Biochemist: What surface of the target does the binder cover?

Structural biologist: A patch of helix, loop and strand on holo-[acyl-carrier-protein] synthase from Bacilli, where acidic side chains lie near nonpolar ones. The binder is a nanobody. Every structure and binding effect we discuss is computed, not measured.

Biochemist: The target's sequence is: MILGVGTDLVEINRIKNNYLRLAERVLTDKELKLFSEFQNEKRKLEYLAGRFAAKEAYAKALGTGIGDVSFKDIEVLHDELGKPYINVQNDTKVHLSISHTEQYAIAFVIIEK

The starting nanobody is: EVQLVESGGGLVKPGGSLRLSCAASGFTFSSRTMAWFRQAPGKEREFVSAIDSGGSTYYADSVKGRFTISRDNAKNSLYLQMNSLRAEDTAVYYCARIVFLGGNPRFILALYWGQGTLVTVSS

A model of the two together, with the target as the first chain:
């Protein structure tokens, strides 16, 4: 049963000017570790924008928005094939897809039970 | 890592009382909605009680008036005072962090579960 659906679109230019502060606020410790390993600002911004979009989309799928669930409560990891997924400790199945252009990141989330 | 650890379960006679505790770590406890669920043998897990960050409380009809949920944000702890216990209250009790889907208390999703503590009410 689908509990909710969420999508979010992030304009990369809007986060560019202060993205390090945004990263500290949005990313979990594991996500920050990977973020810090990128050498290239473009790659850092794509990663951050994608994670930010994914977390916003997840909160929308819950129907709560960010607040009842914080950015740091939502952890986006990679599987062996490099596919991003949301790490949950409950009986839900969370489907996530992230896409980028040079200008935008978009995420789509379905929460099923 | 989110951890929820229940304690205080045990054997008690009908009409007796127990107080359950849940120690929480790995998240900002004071700003989250917390709940108790229970699962009797052979039955599905069912909602018992919730308390939101503002202190509003919610109870299943079967426990209303007998059970009291509370929280101590300074100790990151959730409590369930269970009075006037009955045989049908026998179950494993689980601490959970929940959300109300769409902000509606009628629709509850547990995001994280504890391991449970057994309560047995028997003569």
């Amino acid at each position: 049963m689908i509990l909710g659906v969420g999508t979010d679109l992030v304009e990369i230019n809007r986060i560019k000017n202060n993205y390090l502060r945004l990263a500290e606020r949005v990313l979990t410790d594991k996500e920050l570790k990977l973020f810090s390993e990128f050498q290239n600002e473009k790659r850092k911004l794509e990663y951050l924008a994608g994670r930010f979009a994914a977390k916003e989309a997840y909160a929308k799928a819950l129907g709560t928005g960010i607040g009842d669930v914080s950015f740091k409560d939502i952890e986006v990891l990679h599987d062996e094939l490099g596919k991003p997924y949301i790490n949950v400790q409950n009986d839900t199945k969370v489907h996530l897809s992230i896409s980028h252009t040079e200008q935008y990141a978009i995420a789509f989330v379905i929460i099923e039970k | 890592e989110v951890q929820l650890v229940e304690s205080g379960g045990g054997l008690v006679k009908p009409g007796g009382s127990l107080r359950l505790s849940c120690a929480a770590s790995g998240f900002t406890f004071s700003s989250r909605t917390m709940a108790w669920f229970r699962q009797a043998p052979g039955k599905e897990r069912e909602f018992v009680s919730a308390i939101d960050s503002g202190g509003s409380t919610y109870y299943a009809d079967s426990v209303k008036g007998r059970f009291t949920i509370s929280r101590d944000n300074a100790k990151n702890s959730l409590y369930l005072q269970m009075n006037s216990l009955r045989a049908e209250d026998t179950a494993v009790y689980y601490c959970a962090r929940i959300v109300f889907l769409g902000g509606n208390p009628r629709f509850i999703l547990a995001l994280y579960w504890g391991q449970g503590t057994l309560v047995t009410v028997s003569s």

How do they meet?

Structural biologist: Numbering runs sequentially along each chain, without an antibody scheme. The binder's Arg32 in CDR1 and Arg97 in CDR3 form salt bridges with target Asp73. Further along CDR3, Leu101 and Gly102 meet target Leu62, Leu109 rests on target Thr92, and Tyr112 reaches target Asp73 and Gln89. This design begins as the incumbent, the best so far.

Biochemist: Any binding penalty from Arg32Tyr with Arg97Tyr?

Structural biologist: Yes, a large predicted penalty. Besides their salt bridges, binder Arg32 hydrogen-bonds to target Ser70, and Arg97 to the backbone of target Asp68. The variant cannot be placed reliably, so its contacts are unknown. Tyrosine has no positive charge, and I infer that the acidic patch loses its partners.

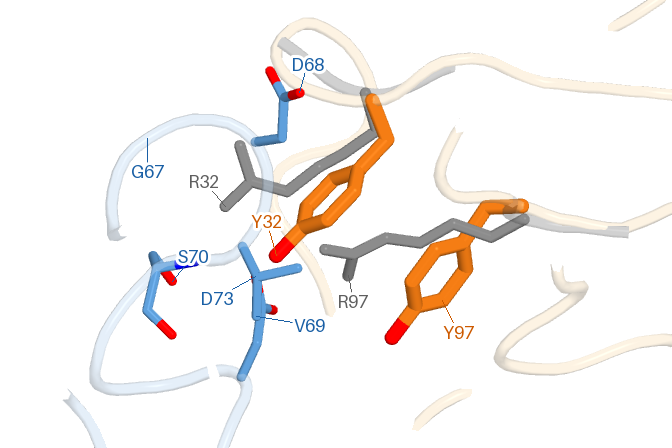
Arg32Tyr and Arg97Tyr are laid onto the incumbent's pose near target Asp68, Ser70 and Asp73, with old side chains gray, new ones orange and target residues blue. These views use one predicted model apiece and draw its polar contacts as dashes; a bond that most other predictions lack is treated as absent in the text.

Biochemist: Does Val99Asp with Leu101Trp sacrifice binding strength?

Structural biologist: Yes, a great deal of predicted strength. In CDR3, Val99 grazes target Leu62, Thr64 and Val69, while Leu101 lies against that same leucine. No dependable pose emerges for the variant. A charge beside nonpolar residues could be costly, as could tryptophan's bulk, but this design cannot separate them.

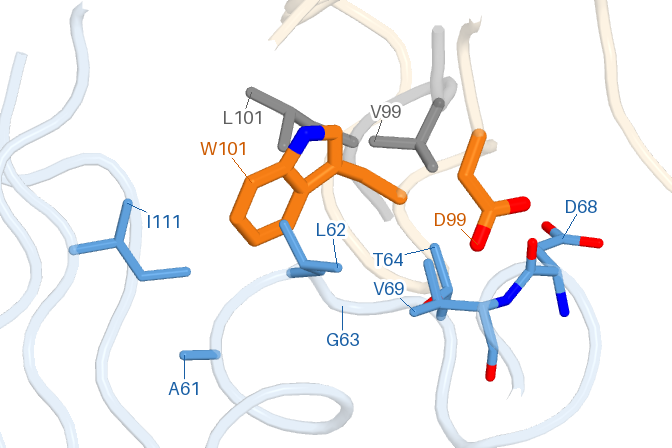
Val99Asp and Leu101Trp are laid onto the incumbent's pose near target Leu62, Thr64 and Val69.

Biochemist: Is binding preserved in the Leu111Lys variant?

Structural biologist: No, it's predicted to fall sharply, with no convincing placement on the target. Leu111 in CDR3 only brushes target Tyr58, Val69, Gln89 and Asn90, so its contacts give little warning. Perhaps a charged amine fits poorly in that partly nonpolar spot.

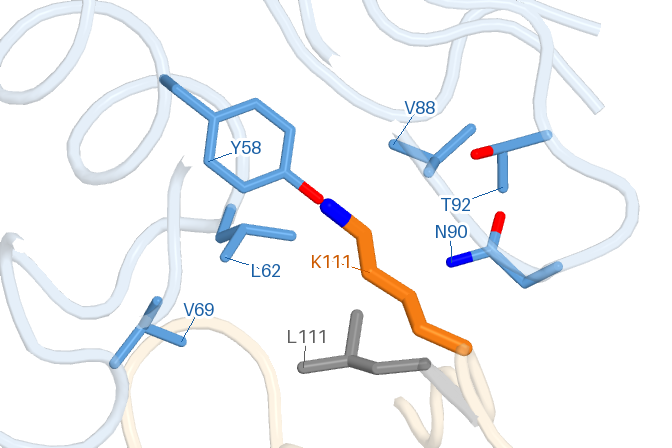
Leu111Lys is laid onto the incumbent's pose near target Tyr58, Val69 and Asn90.

Biochemist: Is Arg97Asn with Leu111His predicted to strengthen or weaken binding?

Structural biologist: To weaken it greatly, leaving the pose uncertain. Asparagine is short and neutral, so it cannot reproduce the salt bridge to target Asp73. Histidine puts a polar ring where leucine skirts target Tyr58 and Val69. Either could be responsible.

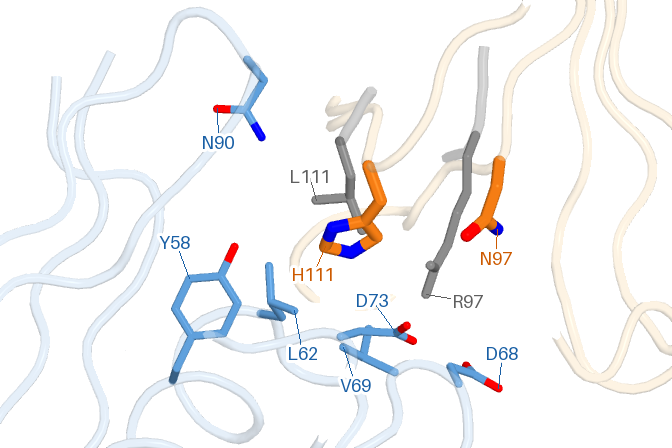
Arg97Asn and Leu111His are shown with target Tyr58, Asp68, Val69 and Asp73.

Biochemist: How would binding shift if the binder took on Arg32Tyr and Leu101Val?

Structural biologist: It's expected to weaken considerably, and the new contacts can't be trusted. The design removes an arginine that engages target Ser70 and Asp73, and shortens the side chain lying on target Leu62. This pair alone doesn't tell us which matters more.

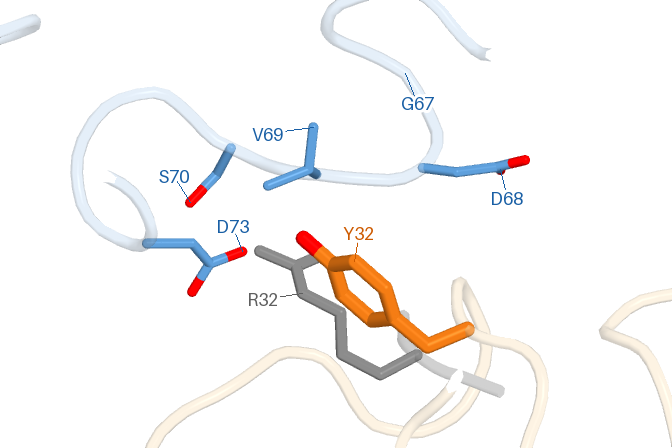
Arg32Tyr is shown with target Gly67, Ser70 and Asp73.

Biochemist: Does the Leu111Thr variant enhance binding?

Structural biologist: No, it greatly reduces predicted binding and gives no reliable pose. Threonine is smaller and more polar than the leucine near target Tyr58 and Val69. Since lysine also fares badly by itself, I infer that binder position 111 needs leucine's nonpolar shape, however light its contacts.

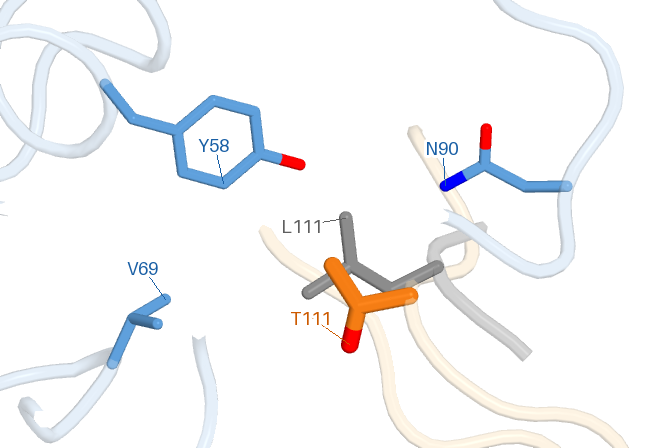
Leu111Thr is shown with target Tyr58, Val69 and Asn90.

Biochemist: Any penalty from Arg97Tyr with Leu109Asp?

Structural biologist: Yes, a heavy one in the prediction, with the complex unresolved. The binder gives up a positive charge facing target Asp73 and puts a carboxylate where CDR3 has a leucine against target Thr92. Both make it more negative, which plausibly suits this acidic site poorly.

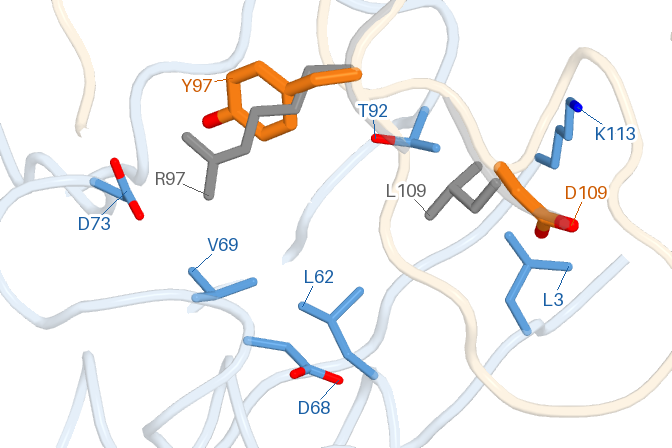
Arg97Tyr and Leu109Asp are laid onto the incumbent's pose near target Asp68, Asp73 and Thr92.

Biochemist: Does Leu101Val with Ala110Pro sacrifice binding strength?

Structural biologist: No, predicted strength improves, and both mutations enter the new incumbent. In CDR3, Ala110 hardly reaches target Asn90, whereas Pro110 hydrogen-bonds to it through its backbone. Binder Leu109 now rests on Asn90 too, and Tyr112 packs against target Asp73 and hydrogen-bonds to its side chain. In exchange, Val101 only skims target Leu3 and Leu62, and binder Arg32 loses its salt bridge.

Proline restricts the backbone and may steady the loop, though neither mutation is isolated. Valine's presence here also casts suspicion on Arg32Tyr in their earlier pairing.

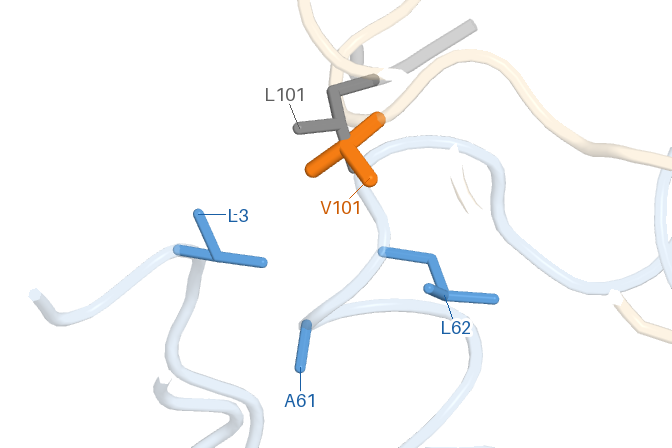
Leu101Val is shown with target Leu3, Ala61 and Leu62.

Biochemist: Is binding preserved with Arg97Ser and Phe107Tyr?

Structural biologist: No, modelled binding drops far below the new incumbent's, without a credible pose. Serine lacks arginine's charge and its reach toward target Asp68 and Asp73. Phe107 in CDR3 just grazes target Met1, and tyrosine adds a hydroxyl there. I suspect the lost arginine, but can't exclude the other mutation.

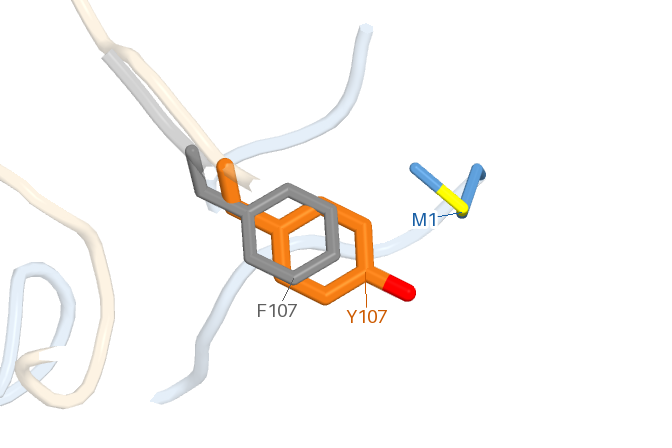
Phe107Tyr is shown with target Met1.

Biochemist: Is Arg97Lys predicted to strengthen or weaken binding?

Structural biologist: To weaken it. Lysine keeps the salt bridge with target Asp73 and packs against it, but loses the hydrogen bond to the target's Asp68 backbone. Binder Tyr112 shifts its hydrogen bond from the Asp73 side chain to the backbone. New packing by binder Arg32 on target Asp68, and Leu111 on target Val69, doesn't compensate. Charge alone seems insufficient: arginine's branched tip can engage a carboxylate and a backbone carbonyl together.

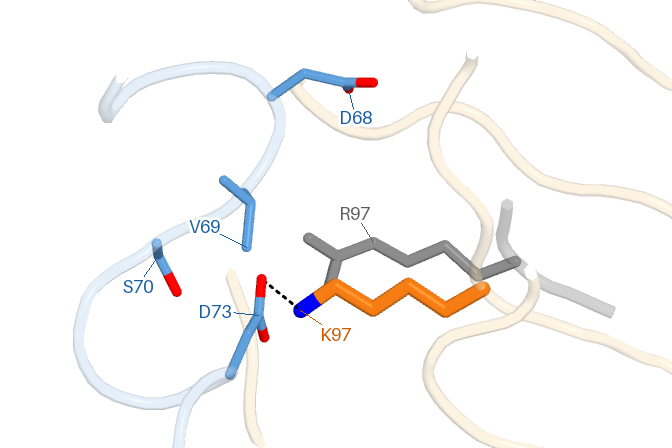
Arg97Lys is shown with target Asp68, Val69 and Asp73.

Biochemist: How would binding shift with Phe107Leu and Pro110Ile?

Structural biologist: It's expected to weaken. Leu107 brushes target Met1 as phenylalanine does, and Ile110 keeps the backbone hydrogen bond to target Asn90. However, the binder's framework Trp113 loses a hydrogen bond to the backbone of target Gln89. A looser loop without proline might explain that, although the smaller residue at 107 could contribute.

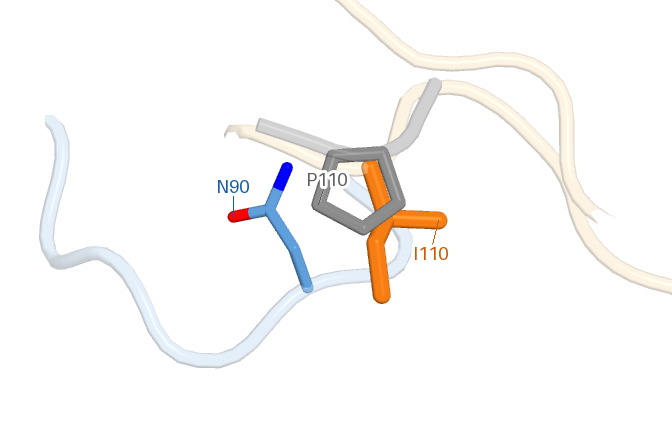
Pro110Ile is shown with target Asn90.

Biochemist: Does Val99Tyr with Leu109Tyr enhance binding?

Structural biologist: No, computed binding is much reduced. In the incumbent, Val99 sits against target Leu62 and Leu109 against target Asn90. The large rings may crowd those spaces, but without a trustworthy pose that remains a guess.

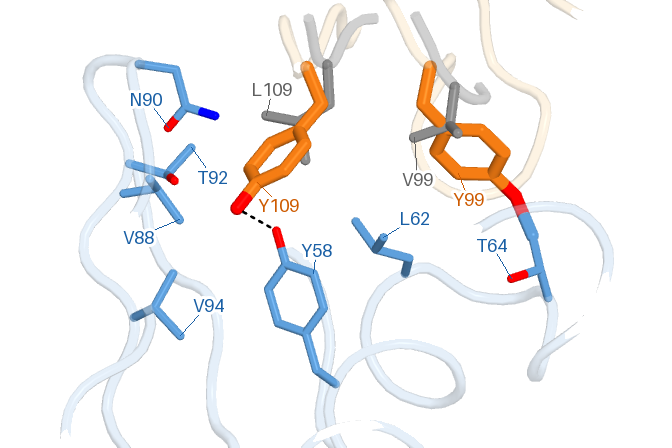
Val99Tyr and Leu109Tyr are shown with target Leu62, Asn90 and Thr92.

Biochemist: Any binding penalty from Arg32Asp with Gly102Ile?

Structural biologist: Yes, a severe predicted penalty, and no clear placement. The incumbent's Arg32 hydrogen-bonds to the backbone of target Gly67, while Gly102 bonds backbone to backbone with target Leu62. Aspartate may be repelled by the nearby target aspartates, and isoleucine, branched close to the backbone, might strain the loop.

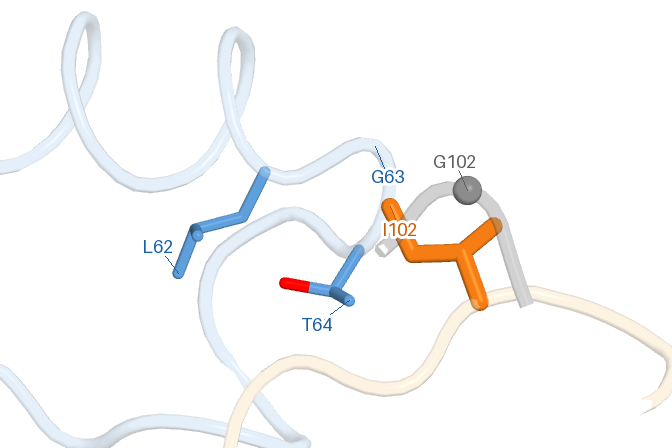
Gly102Ile is laid onto the incumbent's pose near target Leu62, Gly63 and Thr64.

Biochemist: Does Arg32Tyr with Gly102Gln sacrifice strength?

Structural biologist: Yes, predicted strength falls steeply, and the pose is again doubtful. Tyrosine replaces the arginine bonded to target Gly67, while glutamine adds a long polar side chain near target Leu62. Replacing binder Arg32 keeps coinciding with large losses, though always alongside another mutation.

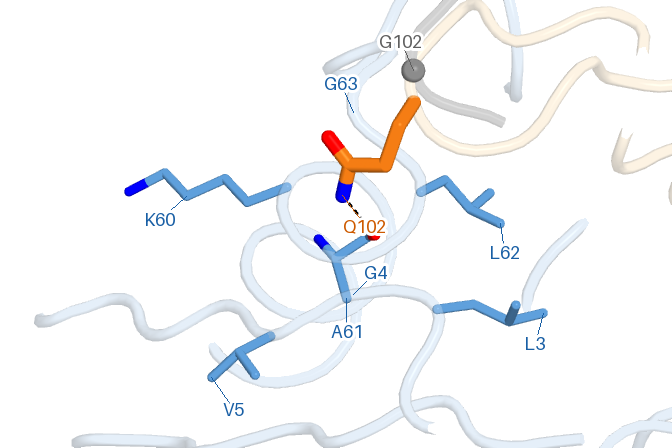
Gly102Gln is shown with target Leu3, Ala61 and Leu62.

Biochemist: Is binding preserved in the Gly102Asn variant?

Structural biologist: Preserved and improved, in the prediction, so this becomes the incumbent. Asn102 keeps the backbone hydrogen bond with target Leu62, and the contacts don't explain the gain. The position evidently accepts a side chain, which adds to the suspicion about replacing binder Arg32, without showing that isoleucine or glutamine would fit.

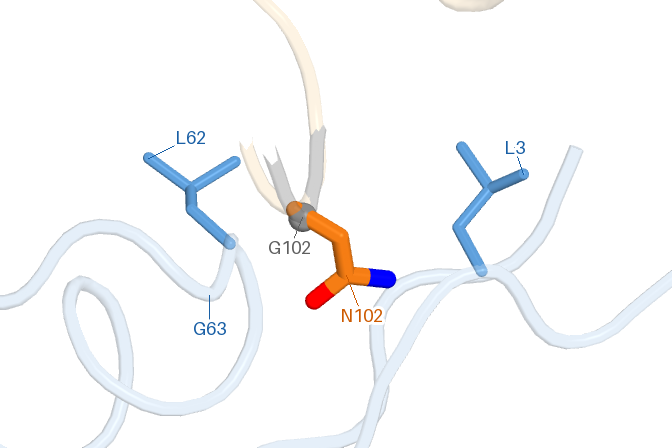
Gly102Asn is shown with target Leu3, Leu62 and Gly63.

Biochemist: Is Phe100Tyr with Leu109Ile predicted to strengthen or weaken binding?

Structural biologist: To strengthen it, and both mutations join the incumbent. Tyr100 in CDR3 touches target Leu62 and Thr64 only lightly, like phenylalanine. Ile109 settles against target Leu62 and Thr92, whereas leucine lies on Asn90. Binder Val101, Phe107 and Pro110 also gain packing on target Leu3, Met1 and Asn90, respectively. Isoleucine's shape may seat the loop more snugly, but the credit belongs to the pair.

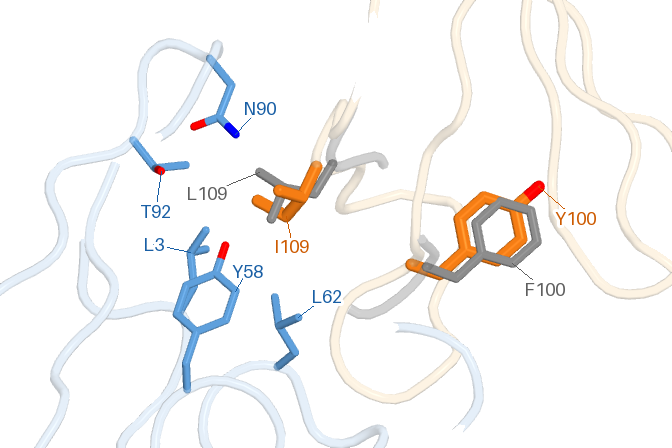
Phe100Tyr and Leu109Ile are shown with target Leu3, Leu62, Asn90 and Thr92.

Biochemist: Which design ranks highest overall?

Structural biologist: That one, carrying Phe100Tyr, Leu101Val, Gly102Asn, Leu109Ile and Ala110Pro. Its predicted binding is far better than the starting design's, and its interface is modelled with moderate confidence. Its sequence is: EVQLVESGGGLVKPGGSLRLSCAASGFTFSSRTMAWFRQAPGKEREFVSAIDSGGSTYYADSVKGRFTISRDNAKNSLYLQMNSLRAEDTAVYYCARIVYVNGNPRFIIPLYWGQGTLVTVSS

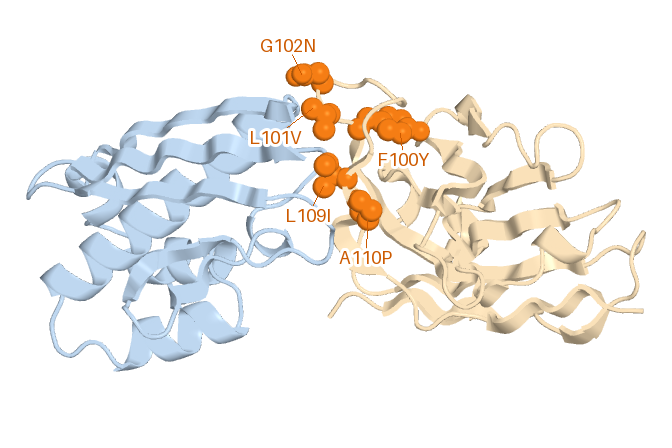
The whole final complex shows the target in pale blue and the binder in pale orange, with side chains that differ from the start as orange spheres.

Biochemist: So what does this target want from a binder?

Structural biologist: At the acidic patch, the predictions favor arginine at binder position 97, joining target Asp73 to the Asp68 backbone; even lysine falls short. They also favor keeping binder Arg32 by target Gly67, on less direct evidence. The binder's Tyr112 and Trp113 engage target Asp73 and Gln89, though neither is varied.

Around target Leu3, Leu62 and Thr92, they favor compact nonpolar side chains: binder Val99, Val101 and Ile109. Leu111 matters despite its light touch, and Phe107 covers target Met1. Asn102 and Pro110 supply backbone hydrogen bonds to target Leu62 and Asn90.

They disfavor removing either arginine or putting lysine or threonine at 111. Aspartate or tyrosine at 99 or 109, and tryptophan at 101, also look unfavorable, although those warnings rest on paired mutations.